Q: A phenylalanine on one of the target's helices lies against a cluster of binder side chains. It belongs to a MarR-type helix-turn-helix protein from Actinomycetes, and the binder is a 64-residue minibinder.

Target: MTRDEEPEWLSQQEKETWTGLAALMLLLPGKLDAAMRPVDLTLFEYLTLSHLSEAAEHRIRMSDLAFLANGSLSRLSNVVKRFEQRGWVTRSPDPDDGRYTIAELTEAGYRLVVEAAPIHVRSVRELVLDRLTVTDQKTLARIAGKLRVVHPSMG

Starting binder: MSKFEKHMKYRVSMSLAAMYYNYKEDLGDEELADALLRSVVKNYNITKKEFMEYVDEFIEFINQ

Modelled complex:
Amino acid sequence: MTRDEEPEWLSQQEKETWTGLAALMLLLPGKLDAAMRPVDLTLFEYLTLSHLSEAAEHRIRMSDLAFLANGSLSRLSNVVKRFEQRGWVTRSPDPDDGRYTIAELTEAGYRLVVEAAPIHVRSVRELVLDRLTVTDQKTLARIAGKLRVVHPSMG
Amino acid sequence: MSKFEKHMKYRVSMSLAAMYYNYKEDLGDEELADALLRSVVKNYNITKKEFMEYVDEFIEFINQ
């Protein structure tokens, strides 16, 4: 066995399959971000606000929001600081334990999520779904299930 | 519920269900999966039973 540390390199068909998926992973997020420009949000910002819109009373500890939105606390803090400046979110000490900070979605922030949701849905249709037949969509859903690539950042 | 509210609840709940499954089954991290479940029930208007129904739906999806 003269090449025990060599991987089994990809066949031509396997390279085409992987290259197609890799191109989507690299390029599609930027296109989804660009589609959100009319509401002045990135995709991550939209998803963060959507988590807040589902939180009980539109309130949640910053540490819990970072955990549930699958982000770091530092990334979340930068995003929430911008939201505060725009009047979409407020932060305050947790009344039950002042060491923790509560993020709360404002009425203006909620209206933004309501406005942004159809824009995001339209972008998913334009960038992905409308390009696919019903058969393609079923196949893609099955393939995604096999690869377990149901990612929460995509609506 | 409005169509917006149904859309948002489903999308957020299914993303959390996928995270739960990943922690529990893909990573084998029972403690992290349990922490996620407790945080979901604490912070969202969803019972443990209701959330586990979303997890079951996700399992059905990946086993198609």

How do they meet?

A: That is target F67, which faces binder helix 2. Helix 1 runs past target S50, H51 and E54, and helix 3 lies near target A141. All structures and effects on binding here are computed predictions, not measurements.

Q: If we introduce N22T and S39L into the binder, should we expect it to improve?

A: Yes, improvement is expected, and this becomes the running best. S39 hydrogen-bonds to target D64 and touches F67. Leucine gives up the bond but rests against D64, F67 and L68, although binder A35 loses its F67 contact. Position 22 has no lasting contact either way, so better nonpolar packing at 39 is the likely, though unisolated, cause.

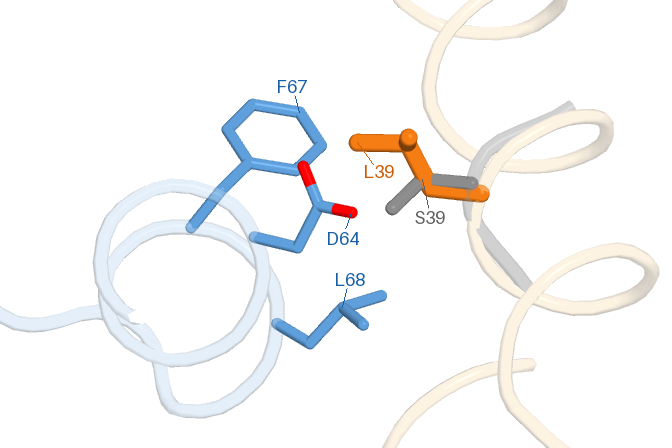
S39L beside target D64, F67 and L68, with the old side chain gray, the new one orange and target residues blue. The close-ups each come from a single predicted structure, whose polar contacts are dashed; the text goes by what most predictions agree on, which may be fewer bonds.

Q: Briefly: V12K, L32I and L36F, and binding?

A: They are predicted to impair it, so they are dropped. K12 touches target E54 as valine does, I32 nearly loses target F67, and F36 reaches L68 as well as F67. Helix 1 loses its hydrogen bond to target S50 and its packing on H51, suggesting that the larger side chains unsettle it.

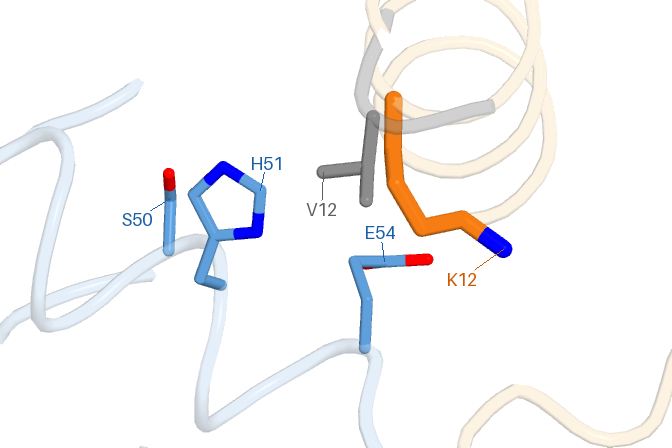
V12K with target S50, H51 and E54.

Q: I only have budget for variants that improve binding. Do V12Y, Y44H and F61W qualify?

A: They don't; predicted binding falls sharply. Binder Y44, in the loop after helix 2, hydrogen-bonds to target H51 and lies against E54, A55 and L68. Histidine keeps only E54. Y12 and W61 both gain contacts, but binder M8 and L16 lose some, so the added bulk apparently cannot replace the original fit.

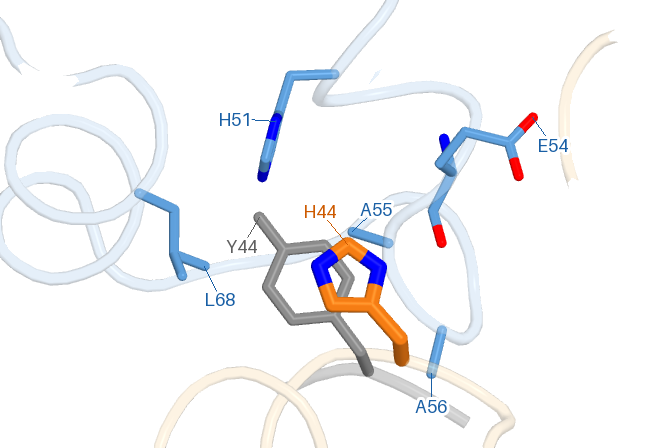
Y44H with target H51, E54, A55, A56 and L68.

Q: Characterise the effect of D26I and Y44P on binding.

A: Strongly unfavourable, as modelled. No reliable bound arrangement emerges, so the new contacts are unknown. Isoleucine cannot form D26's salt bridge with target R148, and proline has neither tyrosine's aromatic ring nor its hydroxyl for target H51.

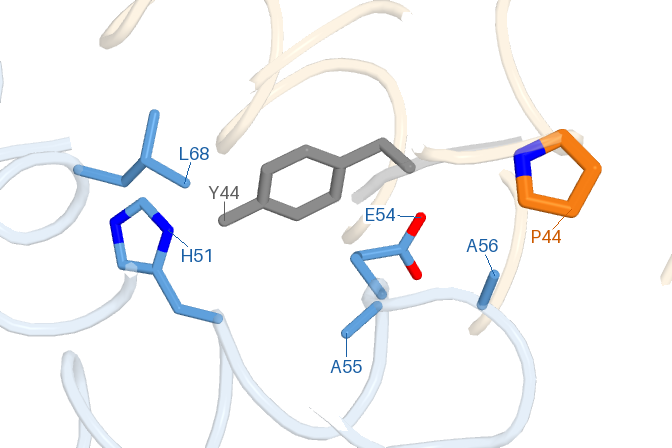
Y44P, laid onto the earlier design's pose, with target H51, E54, A55, A56 and L68.

Q: With A18S, A35K and I62V, should we expect improvement?

A: Yes, improvement is expected, and all three join the running best. K35 reaches target F67 where alanine does not, plausibly laying its hydrocarbon stem against the ring. S18 gains a faint contact with target R148, while V62 trades isoleucine's packing on target G145 for light contact with G145 and R148. The credit cannot be divided.

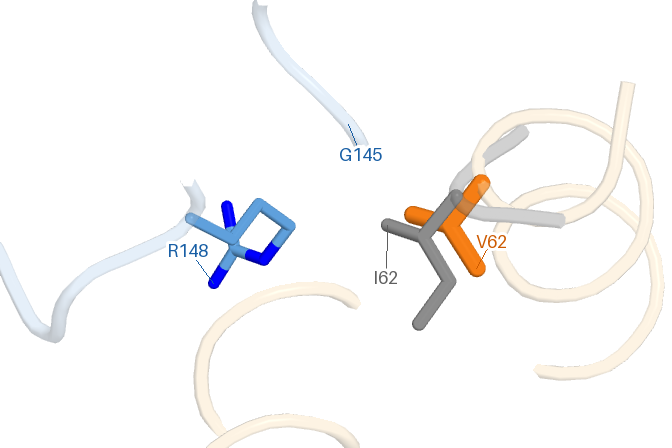
I62V with target G145 and R148.

Q: What do E5N, K9L and Y44F do to binding?

A: They are predicted to impair it severely. Positions 5 and 9 only skim the target, before and after. F44 keeps the packing on target E54, A55 and L68 but lacks the hydroxyl that bonds to H51. That bond looks important, though the accompanying changes may contribute.

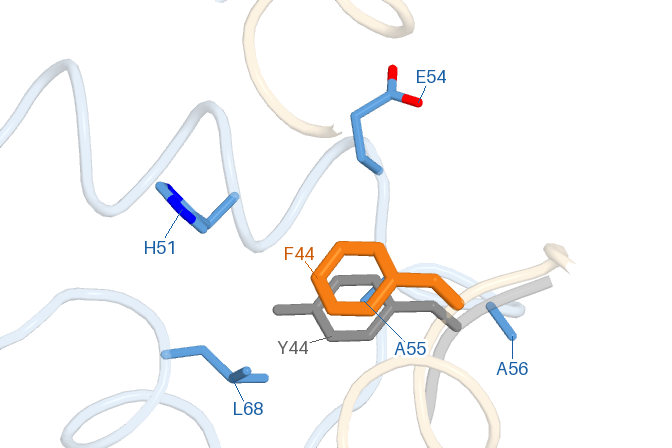
Y44F with target H51, E54, A55, A56 and L68.

Q: Do K3D and K49E earn a place in the budget?

A: They don't; predicted binding is flat, and the running best stands. Neither position holds a contact with the target before or after, which probably explains why reversing both charges matters so little.

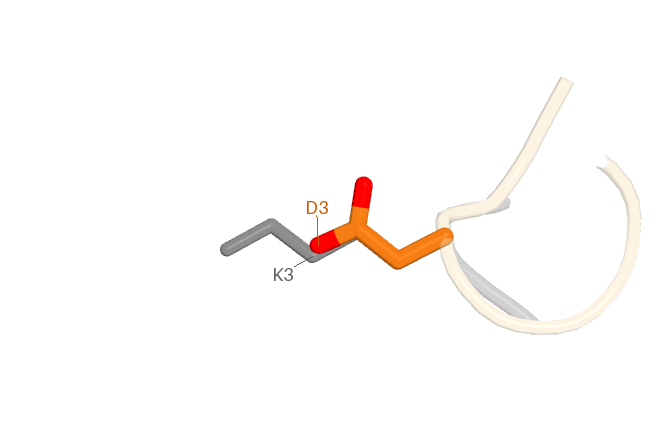
K3D, with no target residue close enough to draw.

Q: How would you characterise M8N and L16E?

A: Strongly unfavourable in the prediction. M8 rests on target S50 and E54, and L16 on H51 and L68. N8 instead hydrogen-bonds to target S53, while E16 keeps L68, loses H51 and forms a salt bridge with R148. The binder shifts, suggesting that these polar links are poor substitutes for nonpolar packing.

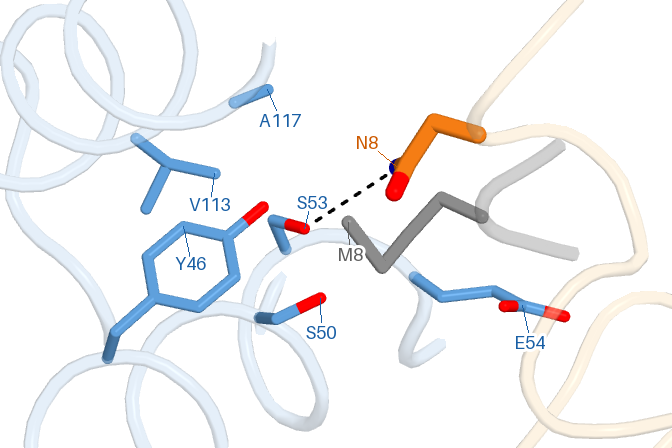
M8N with target Y46, S50, S53, E54, V113 and A117.

Q: Should H7Y and D26Q improve the binder?

A: No, expect no meaningful change. Y7 firms up histidine's faint contact with target V121. D26 only grazes target R148 in the running best, and Q26 grazes R148 and V149, so the negative charge seems dispensable.

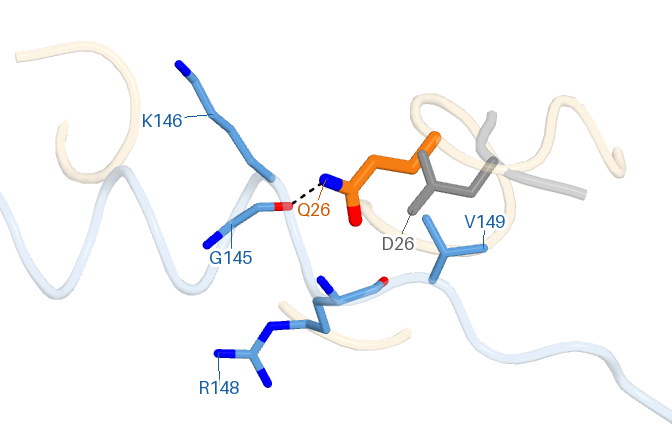
D26Q with target G145, K146, R148 and V149.

Q: Briefly: K9G, Y23D and Q64S?

A: They are predicted to impair binding. Position 23 loses light contacts with target F67 and N70, position 64 loses one with R142, and position 9 still skims E54. Such small losses explain little; glycine may also destabilise helix 1.

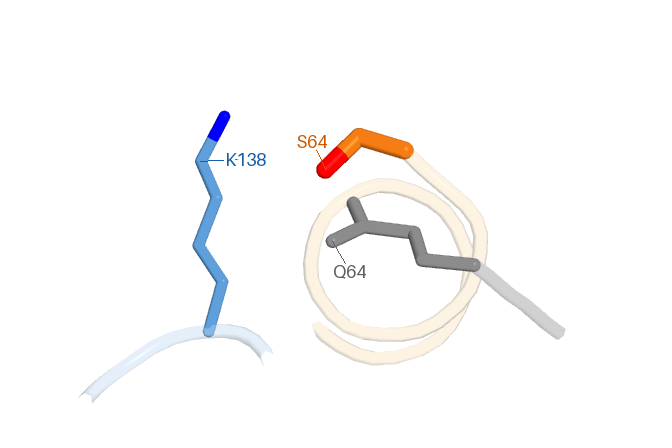
Q64S with target K138.

Q: Do M8Y and D26G qualify as an improvement?

A: They don't; predicted binding drops steeply. Y8 sits against target A117 instead of S50 and E54, and G26 loses the faint R148 contact. Binder R11 and V12 find new partners, suggesting that helix 1 moves to accommodate the ring.

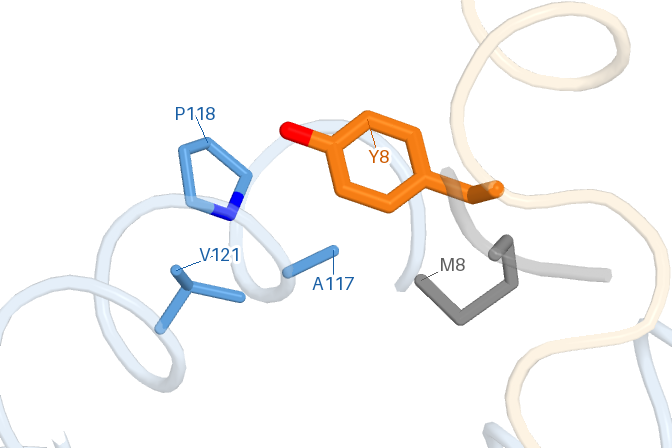
M8Y, with the old binder laid onto the new pose, beside target A117, P118 and V121.

Q: Characterise R11M, E25I and L36T.

A: Neutral: predicted binding is essentially unaltered. M11 loses arginine's hydrogen bond to target S50, T36 loosens leucine's contact with target F67, and position 25 stays off the interface. Binder M19 and Y23 now lean on F67, perhaps compensating.

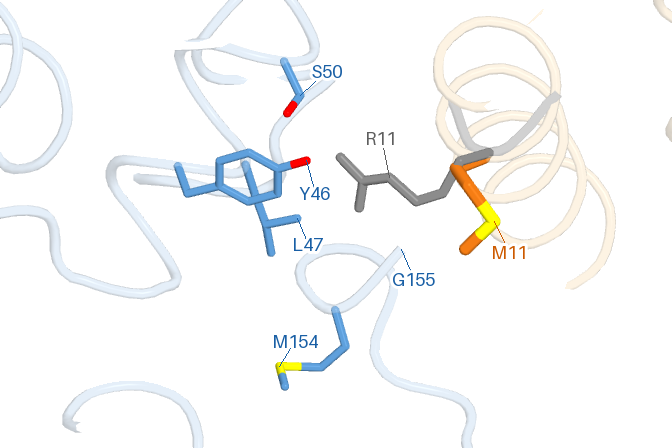
R11M with target Y46, L47, S50, M154 and G155.

Q: If we introduce E5R and S15G, should we expect a gain?

A: No, expect about the same binding. R5 turns a glancing contact with target E54 into a salt bridge, while G15 loses a faint one with target S153. The bridge may be worth little at the interface's edge, or glycine may offset it.

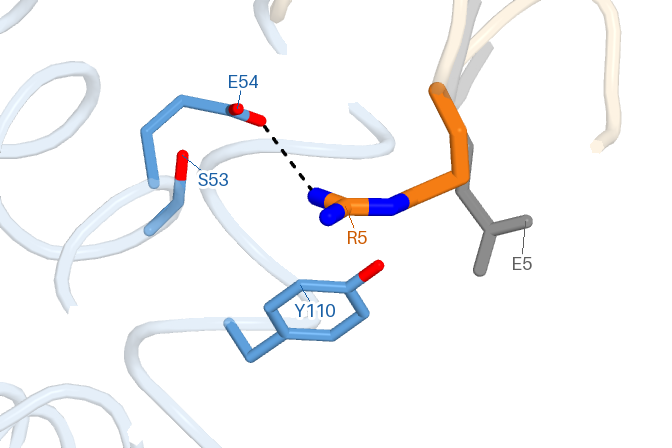
E5R with target S53, E54 and Y110.

Q: M19P and K42P, and binding?

A: They are predicted to impair it severely. Position 19 moves from target N70 to R148. K42 forms a salt bridge with target D64, despite the like charge of R61 nearby, whereas P42 merely brushes A56. Both prolines also fall in helices, where they probably distort the backbone.

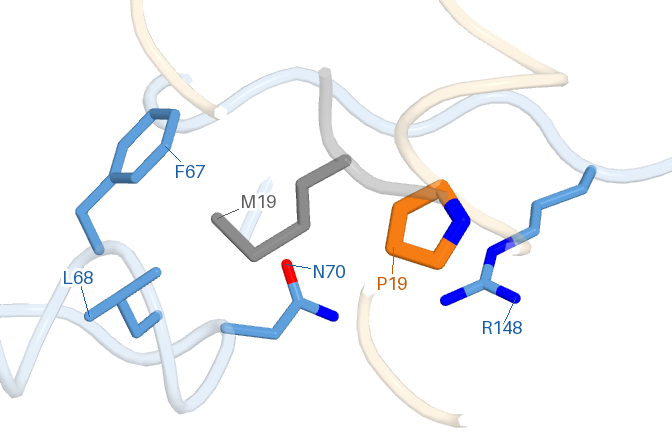
M19P with target F67, L68, N70 and R148.

Q: Are S13M and M19A worth the budget?

A: They aren't; predicted binding stays level. Position 13 makes no steady contact either way, and A19 gives up methionine's contact with target N70. That contact seems expendable, so the proline variant more likely suffers from backbone distortion or the loss of K42.

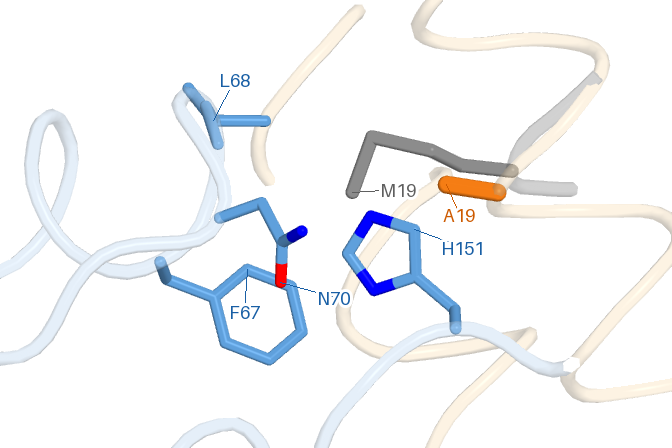
M19A with target F67, L68, N70 and H151.

Q: What is the effect of K9I and L36F?

A: Strongly unfavourable, by prediction. I9 skims target E54 as lysine does. F36 adds target L68 to its F67 contact, but binder Y44 loses L68, hinting at crowding. Both variants with F36 decline, but so does every variant replacing K9, so the blame is uncertain.

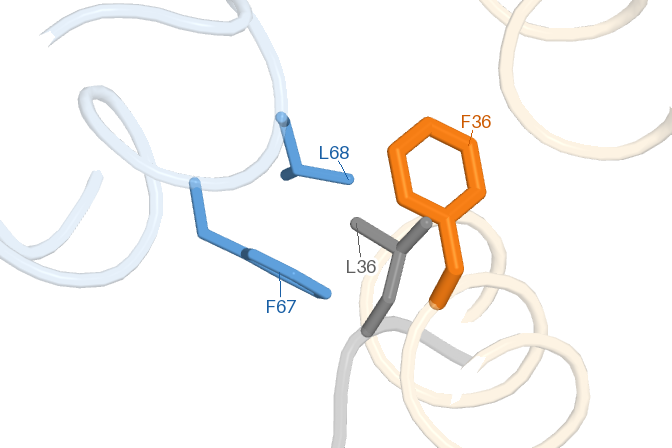
L36F with target F67 and L68.

Q: Should we expect V12R, K42N and F58Y to help?

A: No, expect a large decline. Where valine simply packs on target S50 and E54, R12 hydrogen-bonds to S50 and H51 and forms a salt bridge with E54. Yet binder L16 loses target H51 and L68, and F4 loses Y110, as though arginine pries helix 1 away. N42 also forfeits the D64 salt bridge, and Y58 swaps packing on target R148 for a light touch on A141.

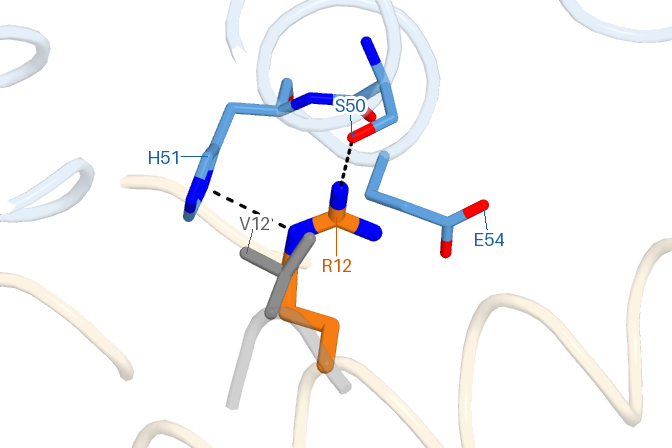
V12R with target S50, H51 and E54.

Q: Which design is best overall?

A: The one carrying A18S, N22T, A35K, S39L and I62V. It is predicted to bind far better than the start, with a confidently modelled interface.

Final binder: MSKFEKHMKYRVSMSLASMYYTYKEDLGDEELADKLLRLVVKNYNITKKEFMEYVDEFIEFVNQ

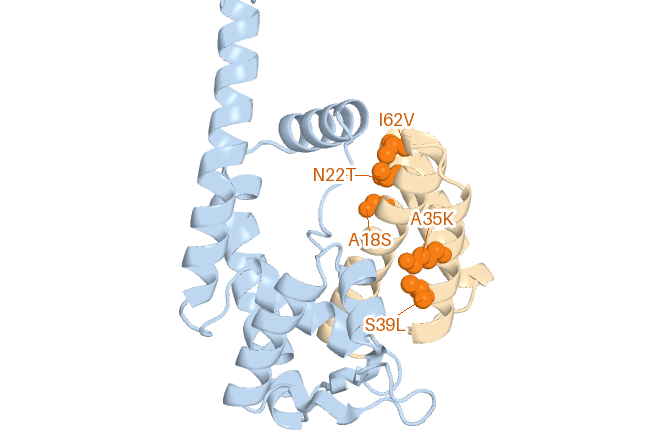
The whole final complex, with the target pale blue, the binder pale orange and side chains that differ from the start as orange spheres.

Q: What does this target want from a binder?

A: The predictions favour nonpolar cover for target F67 and L68, supplied by binder L32, L36, L39 and probably the stem of K35. They favour tyrosine at 44, bonding to target H51, with K42 and N43 engaging target D64.

On helix 1, they favour flexible, nonpolar M8 and compact V12 against target S50 and E54, and L16 against H51 and L68. Binder F4 covers target Y110, V113, V114 and A117, while F58 and F61 meet R148 and A141, though F4 is never varied.

Changes come in groups, so the cautions are inferences: avoid replacing Y44, M8 or K42, enlarging position 12 or 36, burying a charge at 16, or putting proline in the helices, and be wary of altering K9. Extra hydrogen bonds and salt bridges bring no predicted gain in variants that disturb the existing packing.